# Antibody variants against ribonuclease VapC

The target is ribonuclease VapC from Rhodobacterales: MIILDTNVLSEVQRPAPDPNVMAWLDAQEPGNLYVTAITAEELLFGAFILPTGDRKTRLVGTIEAMLQDDFAGRILPYDGAASLFYAMRVSRARERGVSIGHADGQIGAIVAAQQAASIATRDTAPFQAMGVGVINPWEYQP

The starting Fv, numbered sequentially along each chain (H: heavy, L: light; target residues carry no prefix), is: VH: QVQLVQSGAEVKKPGASVKVSCKAFGYKFTTYSIHWVRQAPGQGLEWVGWIIPSNGNTNYAQKFQGRVTMTRDTSISTAYMELSRLRSDDTAVYYCARKPFGVVRFAIWGQGTMVTVSS VL: DIQMTQSPSSVSASVGDRVTIACRASESEFSKLNWYQQRPGKAPQLLIYAAKFLQSGVPSRFSGSGSGTDFTLTINSLQPEDFATYYCQQYRDERLTFGGGTKLEIK

Predicted structure:
């Protein structure tokens, strides 16, 4: 199970995505790729705050289509188990002087609640601080 | 080893229906959406629609709304496209193609199924 | 739906020539455009995705460029196997559309 962070999904939607990220994604079994409800919220919210117009409408439609198609049945909720991992892992990072953003803490908590899961992200530090497995697709070499 | 194998050529009369099958091999069928594309003789490519095998959700090109039905049977890794009220201009090769994760692109295609509509 | 206009509809060329094929979108595509090659009697084959990236196994003589509404496929030093029909395809919207095709014929 590999959970994709917001920055990975945003990279795929760019006009010129990083070739290493694309090659890494092509090497994965799609059934092993997941997204969190927190990331889904971040992507949708980022689109919904755009000015009314064609760009907003298309971006919303693109994000909804990706969530429905690419992640059909693979959007992980933030639930009671995740909230316990959030409290444990973020508080322990705070004791070490490491500040973790609230959204990153929730995403990392969902990862920690899954058996044998890793997160794919460019921003590895907050998730490493939470003691979860981390993959950086920008460093992938085929 | 990854391949899509389609059902054989069909000849139909105007007003009939046709159901083309697309069987997947070498991968987990439920993890990739299947798109259908047709090509009339001597003409270009025309997108018909897609199906998500895991939940059965579909999306059809406006031209085919109300005449096309896409289904799947996950127990035999097979997608279907049914086109009803056939007309002579529905004569085409019908392809299935697998969409990879992320970018909508088609690297894996079925061999095509010729559907001929003639009286 | 987004309309894709290819030009020219056909082109005659010789082995070794450089050929450029154009695709114009009715609306801005933001590089969400693919190129396919189709040889007679065969299914299409993906050449270029996201306007400029070569699909694995595609020879380096193929290149894609453009953004917004205007896109090009360039074939440097044509080979005998390159005589085929070429299609652009947009994926910006959920309802995909293809260009009308450009037939590349031997001169």
């Amino acid at each position: 199970m590999i959970i994709l962070d917001t920055n990975v999904l945003s990279e795929v939607q760019r006009p010129a995505p990083d070739p290493n990220v694309m090659a890494w994604l092509d090497a994965q079994e799609p059934g092993n790729l997941y997204v969190t409800a927190i990331t889904a919220e971040e992507l949708l919210f980022g689109a919904f705050i755009l000015p009314t117009g064609d760009r907003k409408t298309r971006l919303v439609g693109t994000i909804e289509a990706m969530l429905q198609d690419d992640f059909a049945g693979r959007i992980l909720p933030y639930d009671g188990a995740a909230s316990l991992f959030y409290a444990m892992r973020v508080s322990r990072a705070r004791e070490r002087g490491v500040s973790i953003g609230h959204a990153d803490g929730q995403i990392g908590a969902i990862v920690a609640a899954q058996q044998a899961a890793s997160i794919a992200t460019r921003d590895t530090a907050p998730f490493q601080a939470m003691g979860v497995g981390v993959i950086n697709p920008w460093e992938y070499q085929p | 080893q990854v391949q899509l194998v389609q059902s054989g050529a069909e000849v139909k009369k105007p007003g009939a229906s046709v159901k083309v099958s697309c069987k997947a091999f070498g991968y987990k069928f439920t993890t990739y959406s299947i798109h259908w594309v047709r090509q009339a003789p001597g003409q270009g490519l025309e997108w018909v629609g897609w199906i998500i095998p895991s939940n059965g959700n579909t999306n059809y090109a406006q031209k085919f709304q109300g005449r096309v039905t896409m289904t799947r049977d996950t127990s035999i890794s097979t997608a279907y496209m049914e086109l009803s009220r056939l007309r002579s201009d529905d004569t085409a090769v019908y392809y299935c193609a697998r969409k990879p994760f992320g970018v909508v692109r088609f690297a894996i295609w079925g061999q095509g199924t010729m559907v001929t509509v003639s009286s | 739906d987004i309309q894709m206009t290819q030009s020219p509809s056909s082109v005659s060329a010789s082995v070794g020539d450089r050929v450029t094929i154009a695709c114009r979108a009715s609306e801005s595509e933001f590089s969400k455009l693919n190129w396919y090659q189709q040889r007679p009697g065969k299914a299409p084959q993906l050449l270029i995705y996201a306007a400029k990236f070569l699909q694995s196994g595609v020879p380096s003589r193929f290149s894609g460029s453009g953004s917004g509404t205007d896109f090009t496929l360039t074939i440097n030093s044509l080979q005998p196997e390159d005589f085929a029909t070429y299609y652009c395809q947009q994926y910006r919207d959920e309802r995909l559309t293809f260009g009308g095709g450009t037939k590349l014929e031997i001169k």

All structures and binding outcomes here come from computation, not experiment.

## The light chain beside Arg58

Design 1 changes L:Arg92, which lies against the target's Arg58, to Gly. It is predicted to be a stronger binder than the start and becomes the reference, the best design so far, on which the next is built. The glycine only grazes Thr62, so the gain probably comes from removing repulsion between two positive charges.

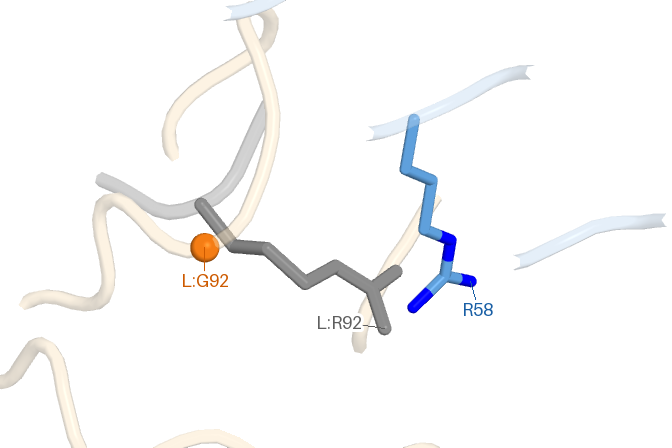
L:Arg92 to Gly beside Arg58, with the old side chain gray, the new orange and target residues blue. Only one of the repeated predictions is pictured each time, with dashes for its possible hydrogen bonds; a bond that most other predictions lack is treated as absent in the text.

## Contacts with the target's loops

Design 2 changes H:Thr31 to Asp and L:Phe53 to Met. The threonine brushes Pro30 and Gly31; the phenylalanine rests on Pro17 and Pro19. Computed binding compares favorably with the reference, and both replacements are kept. The aspartate settles against Pro30 and hydrogen-bonds to the Gly31 backbone, while the methionine adds Ala16. Either could outweigh the loss of a hydrogen bond between L:Tyr49 and Asp26.

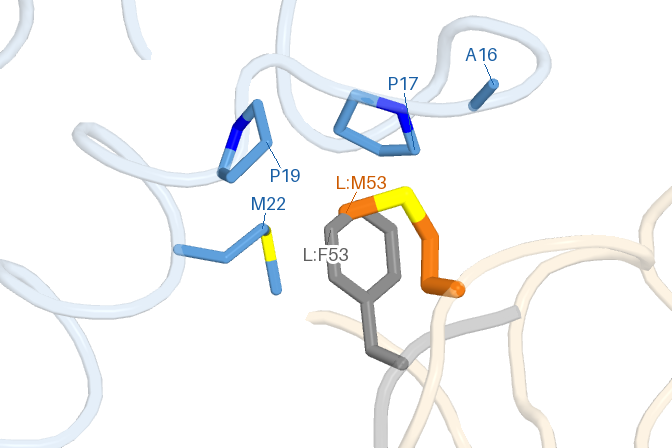
L:Phe53 to Met, with Ala16, Pro17, Pro19 and Met22.

## The nonpolar patch and neighboring acids

Design 3 changes H:Asp31 to Ile, H:Phe101 to Met and L:Lys52 to Asp. H:Asp31 holds Pro30 and Gly31, and L:Lys52 touches Ala16. H:Phe101 nestles in a mostly nonpolar patch: Leu4, Leu25, Pro30, Leu33, Asp70 and Phe71. In brief, the prediction is far worse. No reliable bound arrangement emerges, so contacts cannot explain the drop.

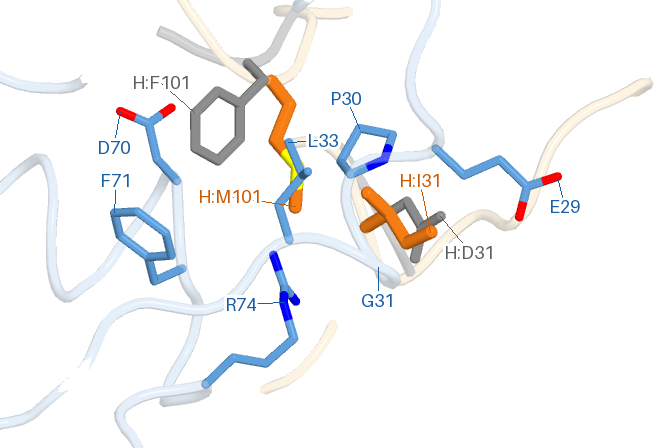
H:Phe101 to Met and H:Asp31 to Ile, overlaid on the earlier pose, with Pro30, Gly31 and Phe71.

Design 4 changes H:Ser33, which hydrogen-bonds to Asp69, to Gly. The computed verdict is detrimental. Glycine makes no lasting contact here, suggesting that the serine hydroxyl is a useful partner for the carboxylate.

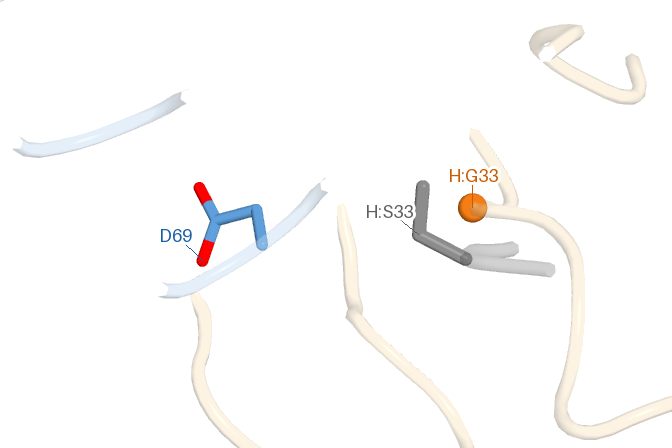
H:Ser33 to Gly beside Asp69.

Design 5 changes H:Phe101 to Pro, H:Val103 to Gly and L:Lys52 to Arg. The originals touch the nonpolar patch, Met22 and Ala16, respectively. Predicted engagement wanes sharply, and the antibody's placement becomes uncertain. Proline and glycine may reshape CDR-H3 as well as remove nonpolar surface.

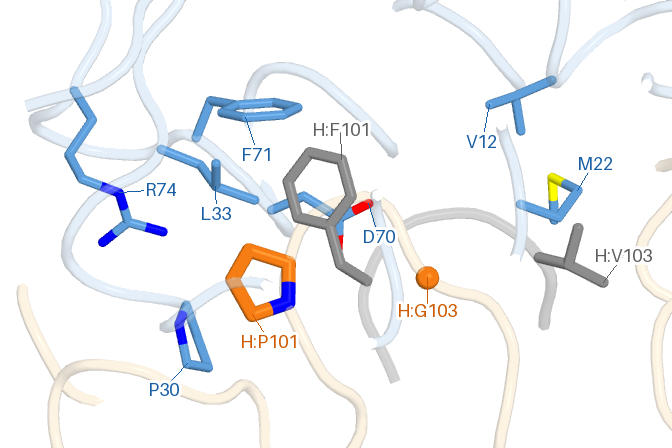
H:Phe101 to Pro and H:Val103 to Gly, with Met22, Leu33 and Phe71.

Design 6 changes H:Lys99, salt-bridged to Asp69 and Asp70, to Arg, and H:Phe101, in the patch, to Ile. In this model, the antibody appears far worse at binding. It shifts, and H:Ser33 loses its bond to Asp69. Arginine bridges only Asp70, and isoleucine reaches only Leu25, Asp70 and Phe71. Preserving charge and hydrophobicity seems insufficient when shapes change.

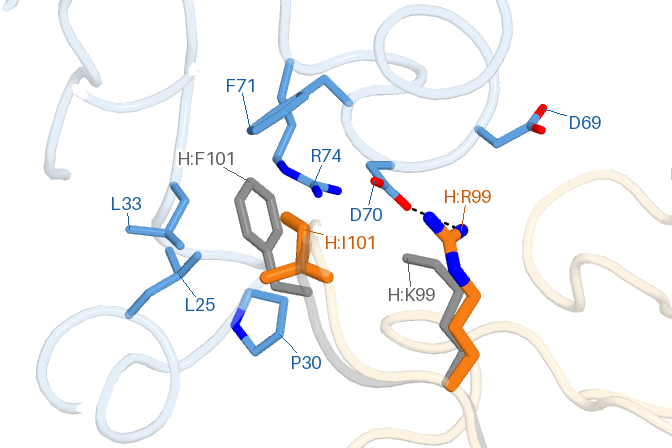
H:Phe101 to Ile and H:Lys99 to Arg, with Leu25, Asp69, Asp70 and Phe71.

Design 7 changes H:Phe101 to Lys, L:Glu27 to Asp and L:Ser28 to Asp. The ring occupies the patch, while the light-chain residues hold Arg58 by a salt bridge and a backbone hydrogen bond, respectively. The variant is predicted to be much the weaker binder, with no dependable pose. Burying a charge among nonpolar residues is one plausible cause.

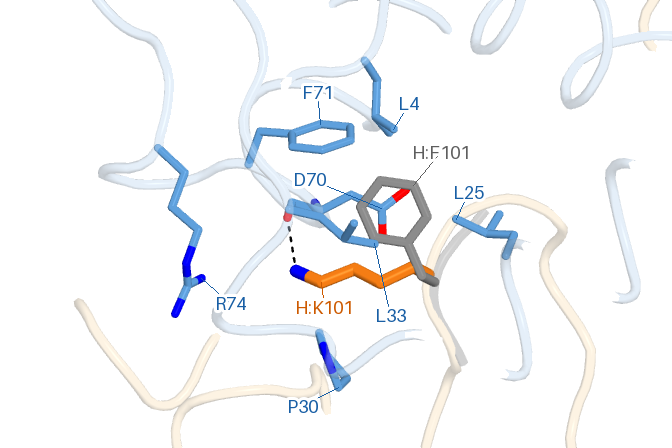
H:Phe101 to Lys, with Leu4, Leu25, Leu33 and Phe71.

## Around Met22 and Asp26

Design 8 changes L:Tyr49, a framework residue resting on Met22, to Asn. Computationally, it binds unfavorably compared with the reference. Asparagine finds no stable partner, and L:Met53 loses Pro19. The small amide probably cannot cover Met22 as the ring does.

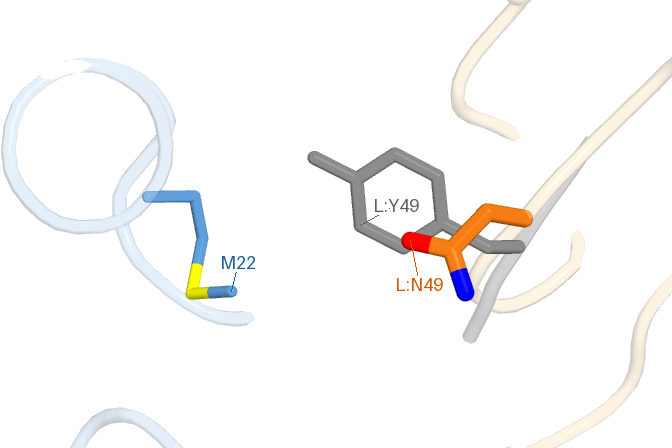
L:Tyr49 to Asn beside Met22.

Design 9 changes H:Ser33, bonded to Asp69, to Arg, and H:Arg105, salt-bridged to Asp26, to Lys. The prediction, summed up, is much worse, and the complex cannot be modelled with confidence. Arginine may crowd the serine's site, or lysine may reach Asp26 poorly.

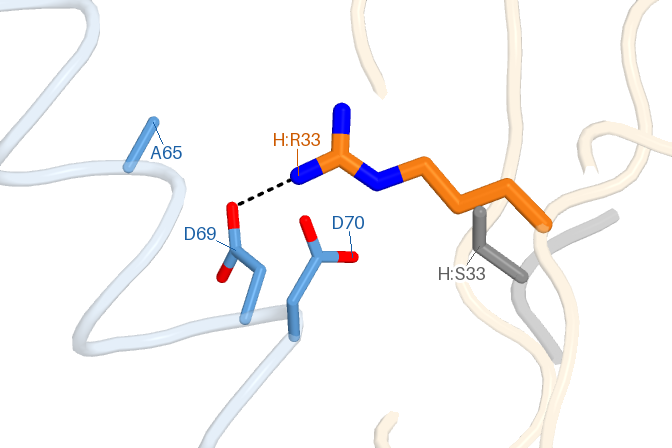
H:Ser33 to Arg, with Ala65, Asp69 and Asp70.

Design 10 changes L:Tyr49, on Met22, to Glu, and L:Gly92, which skims Arg58 and Thr62, to Asp. The modelled verdict is strongly detrimental. The aspartate gains a salt bridge to Arg58, but the glutamate sits near Asp26, and other contacts rearrange, with L:Lys32 losing its bond to Gln13. Trading aromatic packing for charge repulsion may cost more than the new bridge returns.

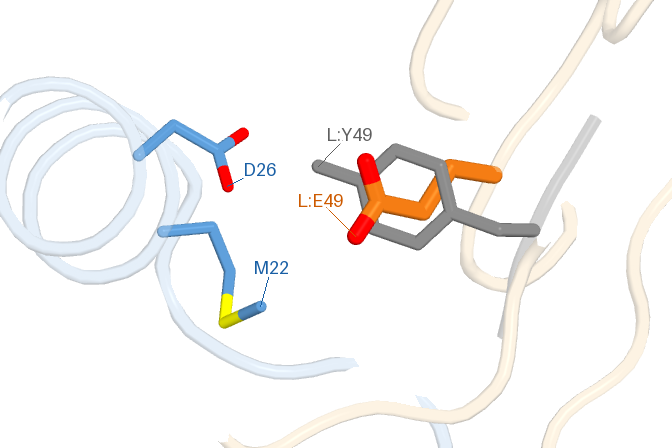
L:Tyr49 to Glu, with Met22 and Asp26.

## The heavy-chain loops from Pro30 to Asp70

Design 11 changes H:Gly102, whose backbone hydrogen-bonds to Asp70, to Pro. Computed engagement falls steeply. Proline touches Val12, Met22 and Leu25, but the backbone bond disappears, as do the bridge from H:Lys99 to Asp69 and the contact of H:Phe101 with Pro30. Proline's rigid ring and lack of an amide hydrogen are likely responsible.

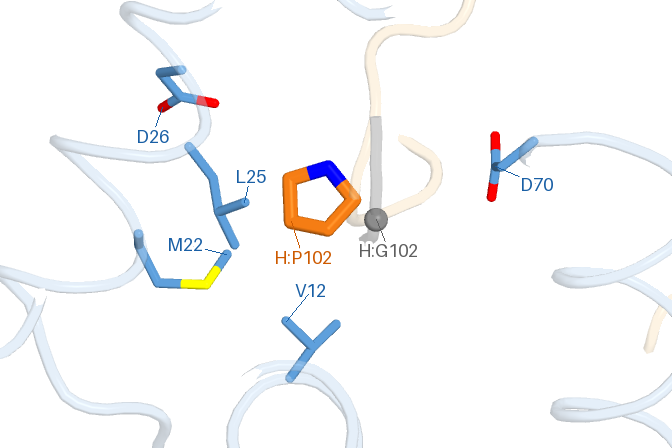
H:Gly102 to Pro, with Val12, Met22, Leu25 and Asp70.

Design 12 changes H:Asp31, on Pro30 and Gly31, to Asn, and H:Arg105, paired with Asp26, to Tyr. The model leaves this antibody far poorer at binding, without a trustworthy placement. Tyrosine cannot form the salt bridge, a plausible cause that this pair does not isolate.

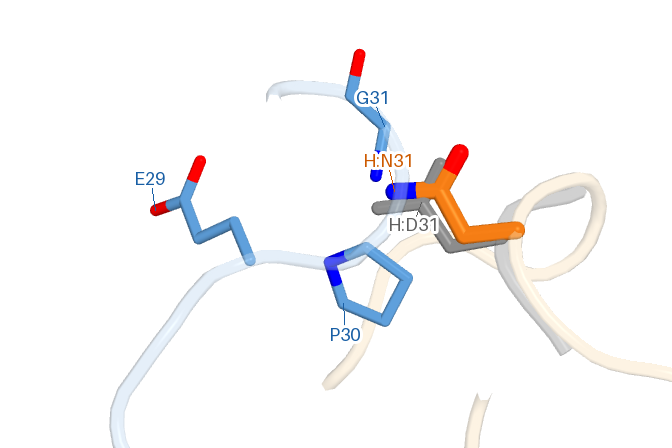
H:Asp31 to Asn, overlaid on the earlier pose, with Glu29, Pro30 and Gly31.

Design 13 changes H:Tyr32, which leans on Pro30, to Leu, and H:Ser33, the partner of Asp69, to Arg. It is expected to be a far weaker binder, and its docking is uncertain. As in design 9, arginine may be too bulky despite its complementary charge, though it is never tested alone.

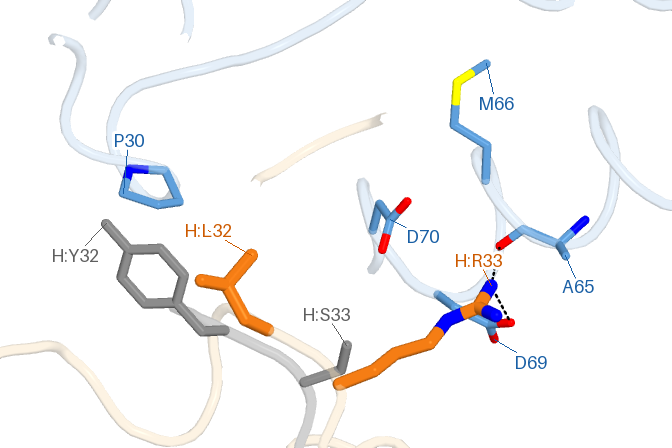
H:Ser33 to Arg and H:Tyr32 to Leu, with Pro30 and Asp69.

Design 14 changes H:Pro100 to Gln, H:Gly102 to Leu and L:Lys52 to Ser. The proline grazes Asp70, the glycine backbone bonds to it, and the lysine touches Ala16. Computed binding compares favorably, making this the reference. Leucine keeps the backbone bond and lies against Leu9, Val12, Leu25, Met66, Asp70 and Phe71. Glutamine and serine make only glancing contacts, so added nonpolar burial is the likeliest explanation, although all three change together.

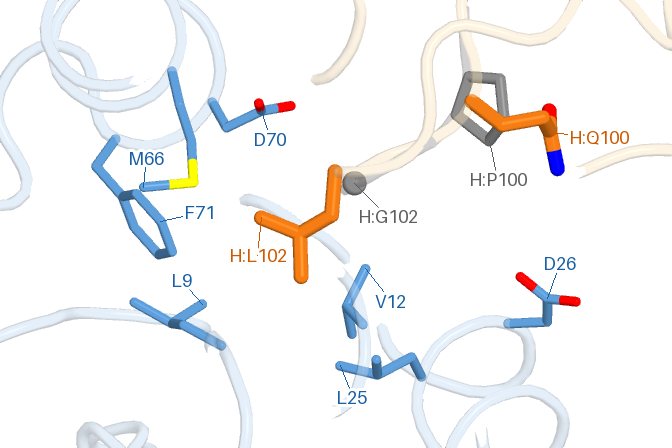
H:Gly102 to Leu and H:Pro100 to Gln, with Leu9, Val12, Met66 and Asp70.

Design 15 changes H:Ser33 to Gly, H:Phe101 to Leu and L:Met53 to Phe. The originals engage Asp69, the patch, and Ala16, Pro17 and Pro19, respectively. In short, predicted binding is far worse. Glycine bonds to Asp69 through its backbone, but leucine misses Leu4 and Leu25, and phenylalanine exchanges Ala16 and Pro17 for Met22. An underfilled patch may contribute.

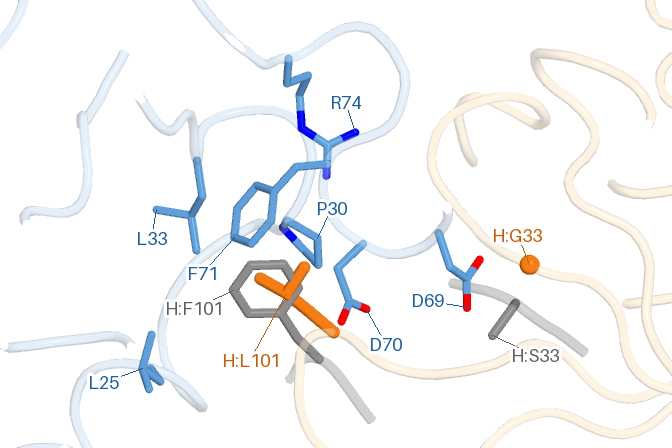
H:Phe101 to Leu and H:Ser33 to Gly, with Leu25, Asp69 and Phe71.

Design 16 changes H:Tyr32 to Arg, H:Val103 to Pro and L:Glu29 to Arg. The tyrosine meets Pro30, the valine brushes Val12 and Met22, and the glutamate bridges to Arg55. The computed verdict is severely detrimental. H:Arg32 retains Pro30 and the proline presses on Val12 and Met22, but H:Phe101 loses Leu25 and H:Leu102 loses Leu9. L:Arg29 gives up the bridge and approaches Arg58. Loop distortion and repulsion are both plausible.

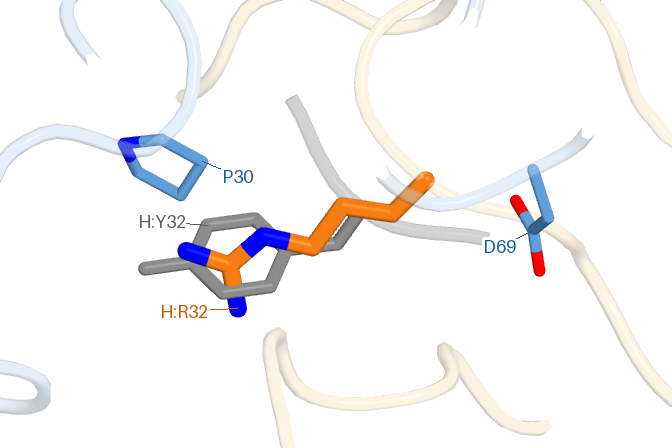
H:Tyr32 to Arg, with Pro30 and Asp69.

## The whole interface

Design 14 is the best overall, predicted to bind far better than the start. It carries H:Thr31 to Asp, H:Pro100 to Gln, H:Gly102 to Leu, L:Lys52 to Ser, L:Phe53 to Met and L:Arg92 to Gly.

Its sequence is: VH: QVQLVQSGAEVKKPGASVKVSCKAFGYKFTDYSIHWVRQAPGQGLEWVGWIIPSNGNTNYAQKFQGRVTMTRDTSISTAYMELSRLRSDDTAVYYCARKQFLVVRFAIWGQGTMVTVSS VL: DIQMTQSPSSVSASVGDRVTIACRASESEFSKLNWYQQRPGKAPQLLIYAASMLQSGVPSRFSGSGSGTDFTLTINSLQPEDFATYYCQQYGDERLTFGGGTKLEIK

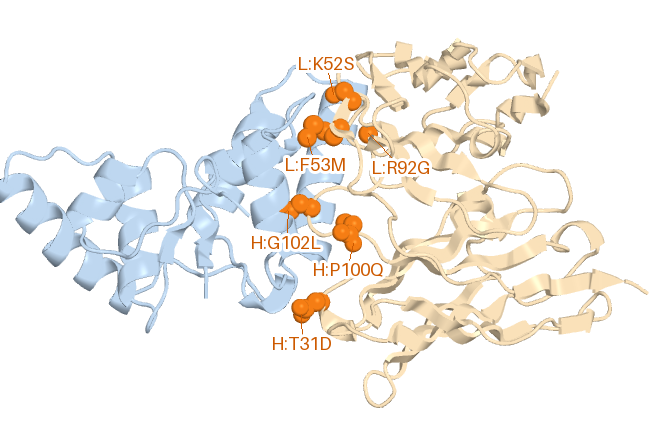
The final complex, with the target pale blue, the binder pale orange and side chains that differ from the start as orange spheres.

The predictions favor a nonpolar center: an aromatic ring at H:101 and a leucine at H:102 that preserves the backbone bond to Asp70. Every design replacing H:Phe101 fares far worse, though each includes other replacements. Around this center they favor partners for the target's acids: small, polar H:Ser33 for Asp69, H:Lys99 for Asp69 and Asp70, and H:Arg105 for Asp26. H:Asp31 and H:Tyr32 cover Pro30, while the light chain appears best served by aromatic L:Tyr49, flexible L:Met53, glycine at L:92, and glutamates facing Arg55 and Arg58.

They argue against positive charge near Arg58, negative charge near Asp26, bulk at H:33, and proline at H:102 or, less certainly, its immediate neighbors H:101 and H:103.